The target is a PilZ domain-containing protein from Acidobacteriota. The site on it is made of strands (including Y23, R24, D27 to R30, K56 to S58 and N69 to K71) and loop residues (Q25, E26, D49 and Y67), mixing aromatic surface with charges of both signs.

Target sequence: MEEPSVQNRRHPRYLADLEVIIYRQEDAIRAHIAQISRGGCLIFPPLPDPAASQLKMSFRLGEDLPYTNCKGEVAYSINDRGTGVVFTEISRYNQDLITDYFERRLAAQKQPGA

The binder is an antibody Fv, which starts as: VH: QVQLQQSGAELVRPGTSVKISCKASGYSLDLIVIGWVKQRPGHGLEWIGDIVPVFNDTNYNEKFKGKATLTADTSSSTAYMQLSSLTSEDSAVYFCATRRDGVYYWGQGTTLTVSS VL: DIQMTQSSSSFSVSLGDRTTITCKASEDIKPYLAWFQQKPGNAPRLLISGRSTLHTGVPSRFSGSGSGKDYTLSITSLQTEDVATYYCQQYNKKPLTFGGGTKLEIK

Modelled complex:
Amino acid sequence: MEEPSVQNRRHPRYLADLEVIIYRQEDAIRAHIAQISRGGCLIFPPLPDPAASQLKMSFRLGEDLPYTNCKGEVAYSINDRGTGVVFTEISRYNQDLITDYFERRLAAQKQPGA
Amino acid sequence: QVQLQQSGAELVRPGTSVKISCKASGYSLDLIVIGWVKQRPGHGLEWIGDIVPVFNDTNYNEKFKGKATLTADTSSSTAYMQLSSLTSEDSAVYFCATRRDGVYYWGQGTTLTVSS
Amino acid sequence: DIQMTQSSSSFSVSLGDRTTITCKASEDIKPYLAWFQQKPGNAPRLLISGRSTLHTGVPSRFSGSGSGKDYTLSITSLQTEDVATYYCQQYNKKPLTFGGGTKLEIK
Repeated sequence: MEEPSVQNRRHPRYLADLEVIIYRQEDAIRAHIAQISRGGCLIFPPLPDPAASQLKMSFRLGEDLPYTNCKGEVAYSINDRGTGVVFTEISRYNQDLITDYFERRLAAQKQPGA
Repeated sequence: QVQLQQSGAELVRPGTSVKISCKASGYSLDLIVIGWVKQRPGHGLEWIGDIVPVFNDTNYNEKFKGKATLTADTSSSTAYMQLSSLTSEDSAVYFCATRRDGVYYWGQGTTLTVSS
Repeated sequence: DIQMTQSSSSFSVSLGDRTTITCKASEDIKPYLAWFQQKPGNAPRLLISGRSTLHTGVPSRFSGSGSGKDYTLSITSLQTEDVATYYCQQYNKKPLTFGGGTKLEIK
């Protein structure tokens, strides 16, 4: 019995509502991240003409946080689902920031405040 | 509402270098792409290259590799193009330009005259 | 590199006439074609991108069409302010490339 491919593992996916700047074709396009993980993101509404090779992107997790600057590739683009992007160049630090940010928010939701 | 303001006209001697600036306002330089275009009389427009300042990623037209060097200083919101080993063929108007959500913004142009 | 060819370098056109400017790419550029207008002493001005999307503030007498390798800019009622040089540009692949330009003049 063969082991699954190296891409069989999945990162946790988080619901998000983040503005992202996509740099392509001499343009800086504003788009929205609806879901994010340390390995990629879902852009909705989908990007127009997603046939680009590599995407350069900037987003921030909160208004008081620095921008995360990374590169990705389009994995799929479907009108009613959005554009799925796999991160291809992102620092470990920025990947950890994504995980830490959303895990802290989830933990806070489980501990109702006073 | 990006505004691009370029440095003034340059008159230089062959064999020297020149550095043309392009200052962005209205948006952070970190969130735009700066392209550079050459225009000689009768030769139309030639794309030199671009830079994405936040990545310090440059792409050059092969015709301009070794001639042009694109840099950016995000702290001063200024992109730069250095032209080296100048000849009369480098005499032209040079534009910086950017696109934001499909809208083009152009600098006013910088006239370079290379004269002996 | 993708070569962009504008076969006519200039036209003389009467006011009020319809005119077209053509641009041919050496390969399929999908919808990644832009048209620019340039008047002497000024930077180029975007008219159309995505082959047919009219830029905000551009008069509706301008329109773009085409597909594959062949693209057209149309002006349905030429006005005096339309006297300029017009460039096509492909932005499908780097290096970005421009057509040689077509100068419109009034008869």

All structures and binding outcomes here are computational predictions, and none has been measured. Numbering runs sequentially along each chain and follows no antibody scheme. Binder residues carry VH or VL, and residues without a chain label belong to the target. Each round is built on the current lead, the best design so far, and compared with it.

What does VL H55Q do in CDR-L2? Predicted binding is essentially unchanged, so the starting design remains the current lead. Neither histidine nor glutamine holds a steady contact with the target. A few VH contacts drop out elsewhere, including a hydrogen bond from the VH D30 backbone to Y23, with no evident cost.

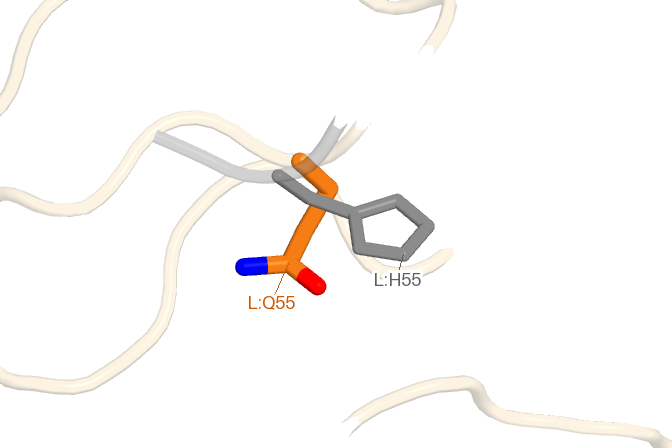
VL H55Q, with no target residue near enough to draw; close-ups show the old side chain in gray, the new one in orange and target residues in blue. The close-ups each come from a single predicted structure, whose polar contacts are dashed; only those that persist from model to model count as bonds in the text.

How does VH V52L fare in CDR-H2? It brings a predicted gain and becomes the current lead. Both side chains rest against Y23, but leucine reaches farther and may fit the aromatic ring better. Elsewhere, VH L31 meets I21 and VH W47 gains a hydrogen bond to E26, while a few contacts lapse, including the VH D30 bond to Y23. The benefit could therefore lie partly in how the whole interface settles.

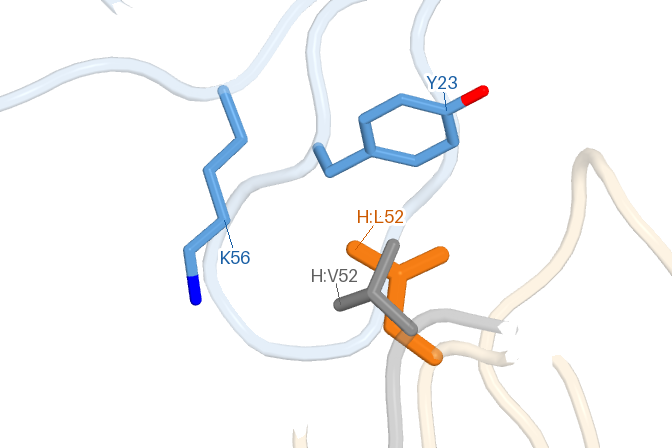
VH V52L beside target Y23 and K56.

What happens with VH D101S in CDR-H3? The result is a predicted loss, and the swap is dropped. Serine keeps the hydrogen bonds to D27, A28 and the R30 backbone, but gives up aspartate's salt bridge and close contact with R30. This suggests that a negative charge facing the arginine adds something a small neutral side chain cannot supply.

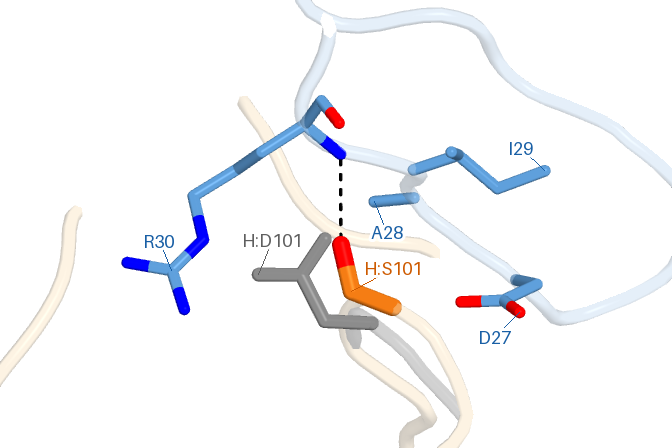
VH D101S with target D27, A28, I29 and R30.

And VH G35N/L52I, spanning CDR-H1 and CDR-H2? This pair gives a large predicted loss and is set aside. Isoleucine still lies against Y23, and asparagine, like the glycine before it, only grazes E26. However, VH W47 and VH D50 lose their contacts with E26. The added side chain at VH 35 may disturb that neighborhood, or isoleucine's branching may suit VH 52 less well than leucine's; the pair cannot tell us which.

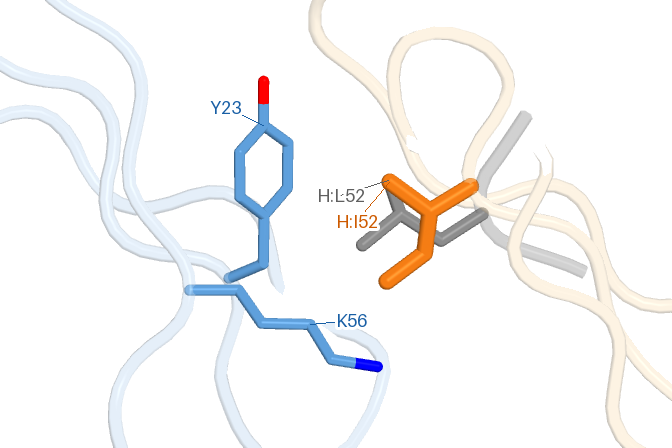
VH L52I near target Y23 and K56.

What comes of VH I32L/V54A, in the same two loops? A predicted gain makes this the current lead, with both swaps carried forward. VH 32 goes from brushing Y23 and A28 to having no steady contact. At VH 54, valine's contacts with Y23 and N69 give way to a hydrogen bond from the alanine backbone to N69. Next door, VH F55 adds M57 to its partners, although VH L31 leaves I21. A smaller side chain may let CDR-H2 sit closer to the strands, but neither swap can be credited alone.

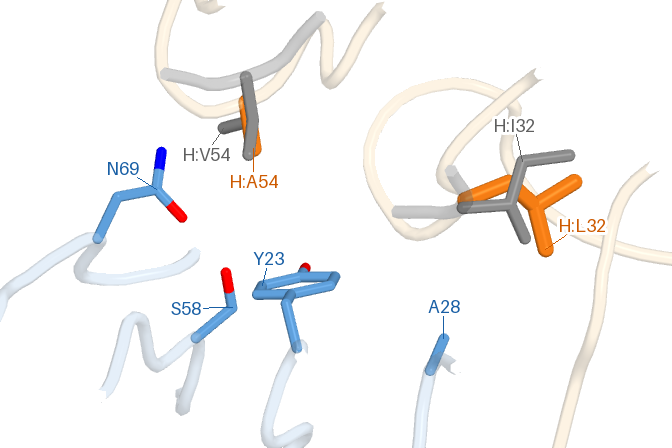
VH V54A and VH I32L with target Y23, A28, S58 and N69.

Where does VH A54L/F55S take the design? To a large predicted loss, with no reliable placement of the Fv on the target, so the current lead stands. VH F55 had spread over Y23, K56, M57, N69, C70 and K71, a surface far too broad for serine to cover. Leucine also adds bulk where the backbone bonded to N69. Either change could be responsible.

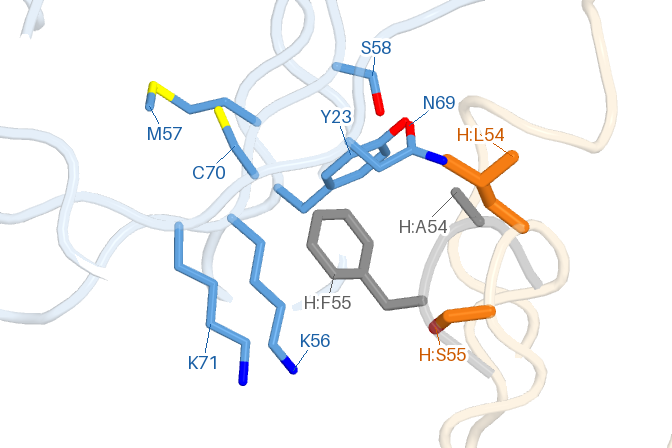
VH F55S and VH A54L laid onto the earlier design's pose, among target Y23, K56 to S58 and N69 to K71.

Does VH Y27Q in CDR-H1 change anything? The prediction holds level, and tyrosine stays. Neither residue keeps a steady contact with the target, which probably explains why an aromatic ring can give way to an amide here.

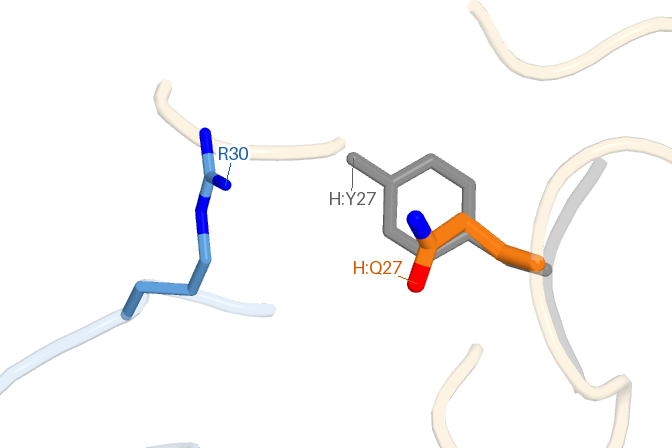
VH Y27Q with target R30.

How about VH R99M/D101W in CDR-H3? The pair is discarded after a large predicted loss, and the model cannot settle on a bound arrangement. In the current lead, VH R99 forms a salt bridge with D27 and VH D101 forms one with R30, while both pair their backbones with A28. The swaps remove both charges and put a bulky ring into this closely bonded stretch. Harm at VH 101 would fit the earlier serine result, but the share due to methionine is unknown.

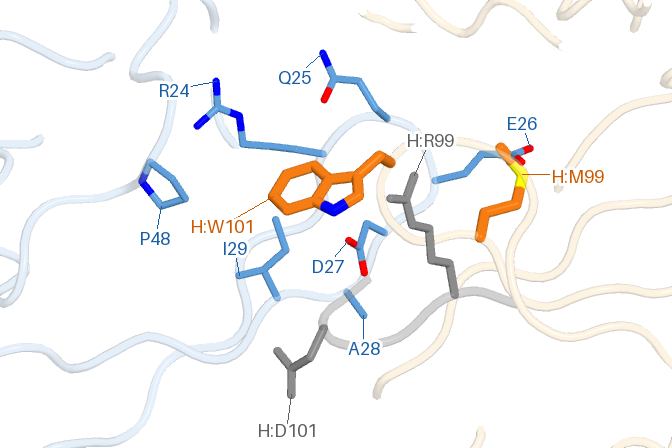
VH D101W and VH R99M laid onto the earlier design's pose, beside target R24 to I29 and P48.

What is the effect of VL L96F in CDR-L3? There is no real predicted gain or loss, so leucine is retained. Leucine touches E26, and phenylalanine touches both E26 and Q25, while VL Y32 loses its own contact with Q25. The larger ring seems to redistribute contact around this polar loop without improving the fit.

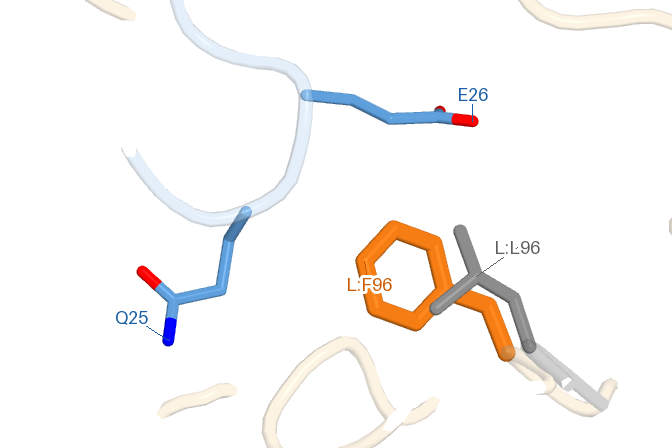
VL L96F next to target Q25 and E26.

What follows from VH Y27R/R100G, in CDR-H1 and CDR-H3? A large predicted loss follows, with no dependable model of the complex, and neither swap is kept. VH Y27 had no steady contact. VH R100 lay against R30, despite their like charges, and its backbone bonded to D27. Glycine removes that repulsion but may leave CDR-H3 too flexible to hold its shape. Arginine at VH 27 could also be at fault, even though glutamine was tolerated there.

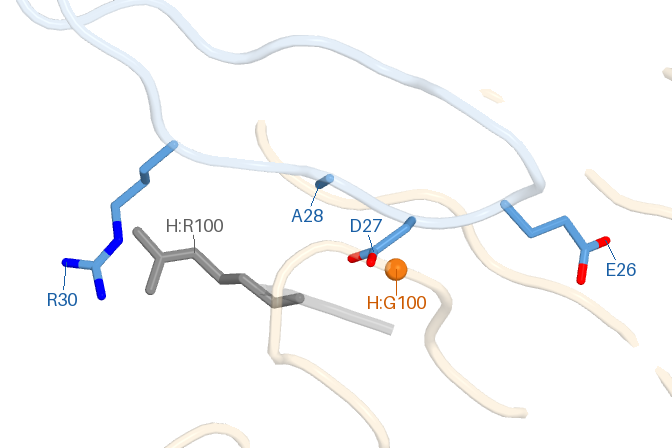
VH R100G laid onto the earlier design's pose, near target E26, D27, A28 and R30.

How does the design respond to VH D57Y in CDR-H2? It takes a large predicted loss, so aspartate stays. Tyrosine lies against K56 but cannot replace the salt bridge with it. VH R100 and VH D101 also lose close contact with R30, and new contacts with I21, K56 and E26 do not compensate. The likely lesson is that this lysine is better met by an opposite charge than by more surface.

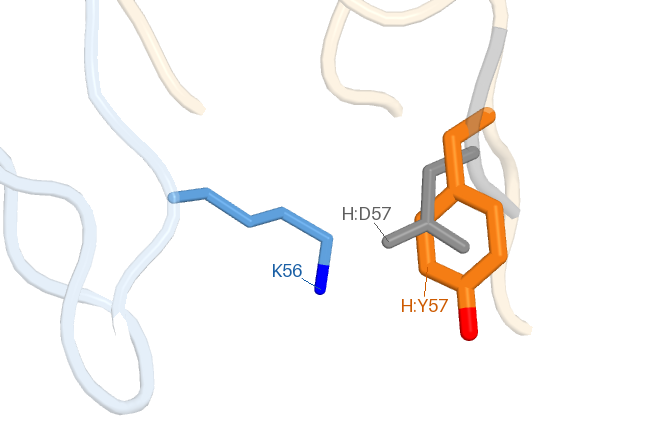
VH D57Y facing target K56.

What about VL K94R in CDR-L3? This swap yields a predicted gain and joins the current lead. Lysine only skimmed E26, whereas arginine lies along Q25 and makes hydrogen bonds with it that involve the backbone of each partner. Elsewhere, VH R99 moves its salt bridge from D27 to E26, and VL K30 gains one with D49. Since the swap preserves charge, the benefit plausibly comes from arginine's reach and extra hydrogen-bond donors, together with these shifts.

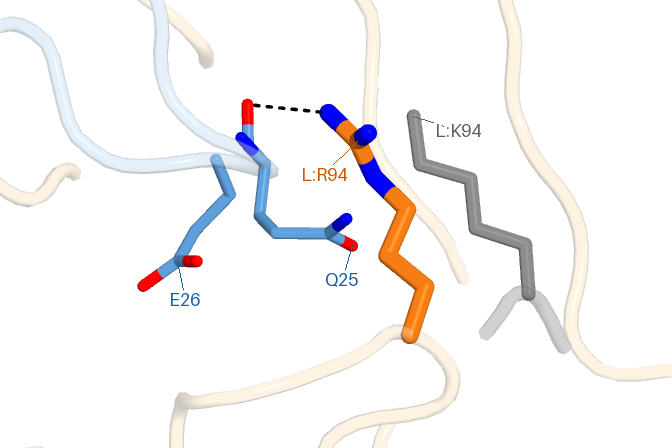
VL K94R with target Q25 and E26.

What does VH A54Y do to the design? It causes a large predicted loss, leaving the Fv's position uncertain, and alanine is kept. The contact at stake is the backbone hydrogen bond to N69, which requires a close approach. Tyrosine probably needs more room than the site offers. That reading fits the acceptable valine, the gain that included alanine and the loss that included leucine.

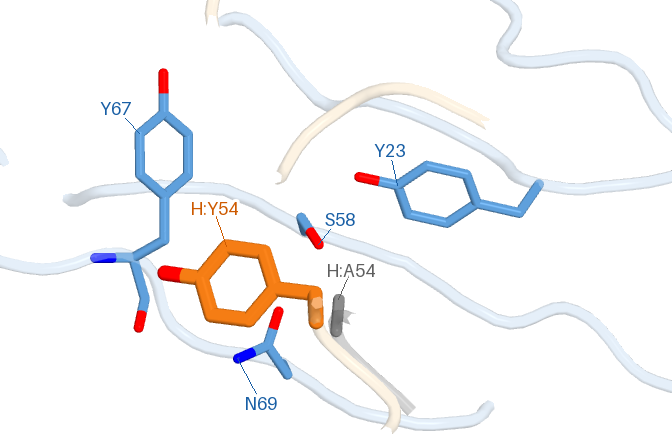
VH A54Y among target Y23, S58, Y67 and N69.

How does VH V33R/F55D turn out, in CDR-H1 and CDR-H2? Here the model shows a large predicted loss and finds no convincing way to seat the Fv, so the current lead is unchanged. VH V33 had nestled against Y23 and E26, and VH F55 covered the patch from Y23 to K71. The new charges might seem to complement E26 and the nearby lysines, but they replace two nonpolar side chains that flank Y23. Losing that fit is a likely cause, though the two effects cannot be separated.

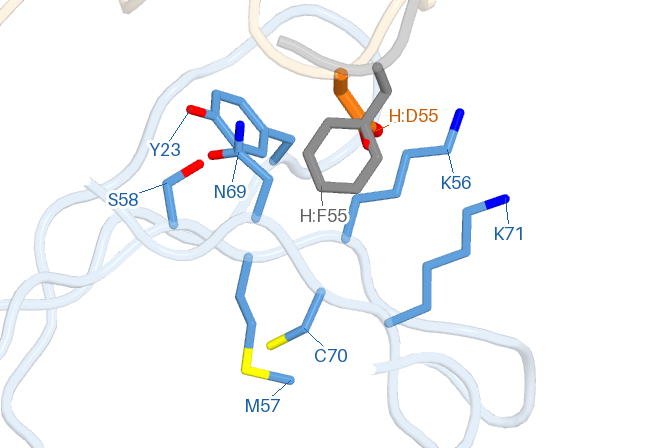
VH F55D laid onto the earlier design's pose, with target Y23, K56 to S58 and N69 to K71.

Does VH Y27F in CDR-H1 make a difference? Predicted binding stays about the same, and the swap is not adopted. Tyrosine now just brushes I21, and phenylalanine has no steady contact. As with glutamine, the position appears to contribute little directly.

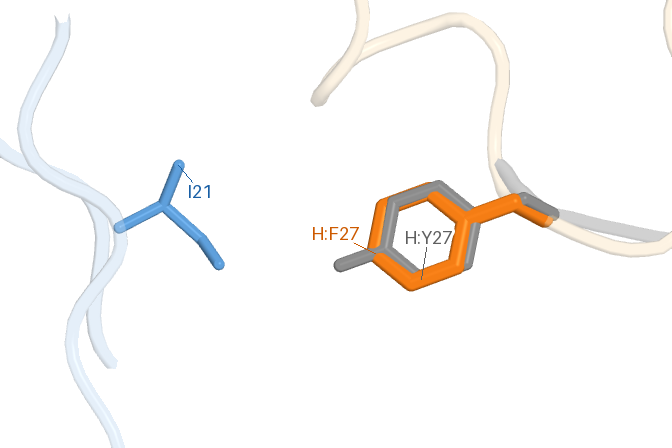
VH Y27F near target I21.

The best design overall carries VH I32L/V52L/V54A and VL K94R. It shows a large predicted gain over the start, and its interface is modelled with confidence.

Final sequence: VH: QVQLQQSGAELVRPGTSVKISCKASGYSLDLLVIGWVKQRPGHGLEWIGDILPAFNDTNYNEKFKGKATLTADTSSSTAYMQLSSLTSEDSAVYFCATRRDGVYYWGQGTTLTVSS VL: DIQMTQSSSSFSVSLGDRTTITCKASEDIKPYLAWFQQKPGNAPRLLISGRSTLHTGVPSRFSGSGSGKDYTLSITSLQTEDVATYYCQQYNKRPLTFGGGTKLEIK

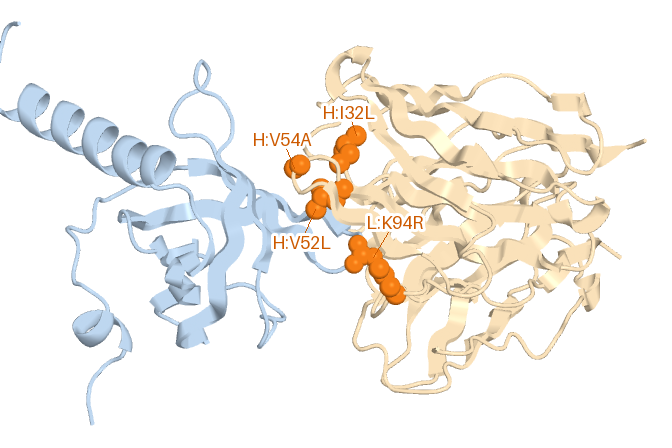
The whole final complex, with the target in pale blue, the binder in pale orange and side chains that differ from the start as orange spheres.

So what does this target want from a binder? Around Y23 and the strands bearing K56 and N69, the predictions favor a snug nonpolar fit: leucine at VH 52, a small residue at VH 54, and retention of valine at VH 33 and phenylalanine at VH 55, though those last two were changed only in paired swaps. They favor aspartates at VH 57 and VH 101, opposite K56 and R30, and a CDR-H3 that keeps its backbone bonds along D27 to R30, with VH R99 near the acidic E26 and D27. At the Q25 loop they prefer arginine at VL 94, while VL Y32, Y91 and N92 add modelled hydrogen bonds to R24 whose worth is untested.

The predictions argue against bulk at VH 54 and against neutralizing either aspartate. The paired swaps also suggest caution with polar replacements at VH 33 or VH 55, an added side chain at VH 35 and glycine at VH 100. The single swaps tried at VH 27, VL 55 and VL 96 offer no predicted advantage.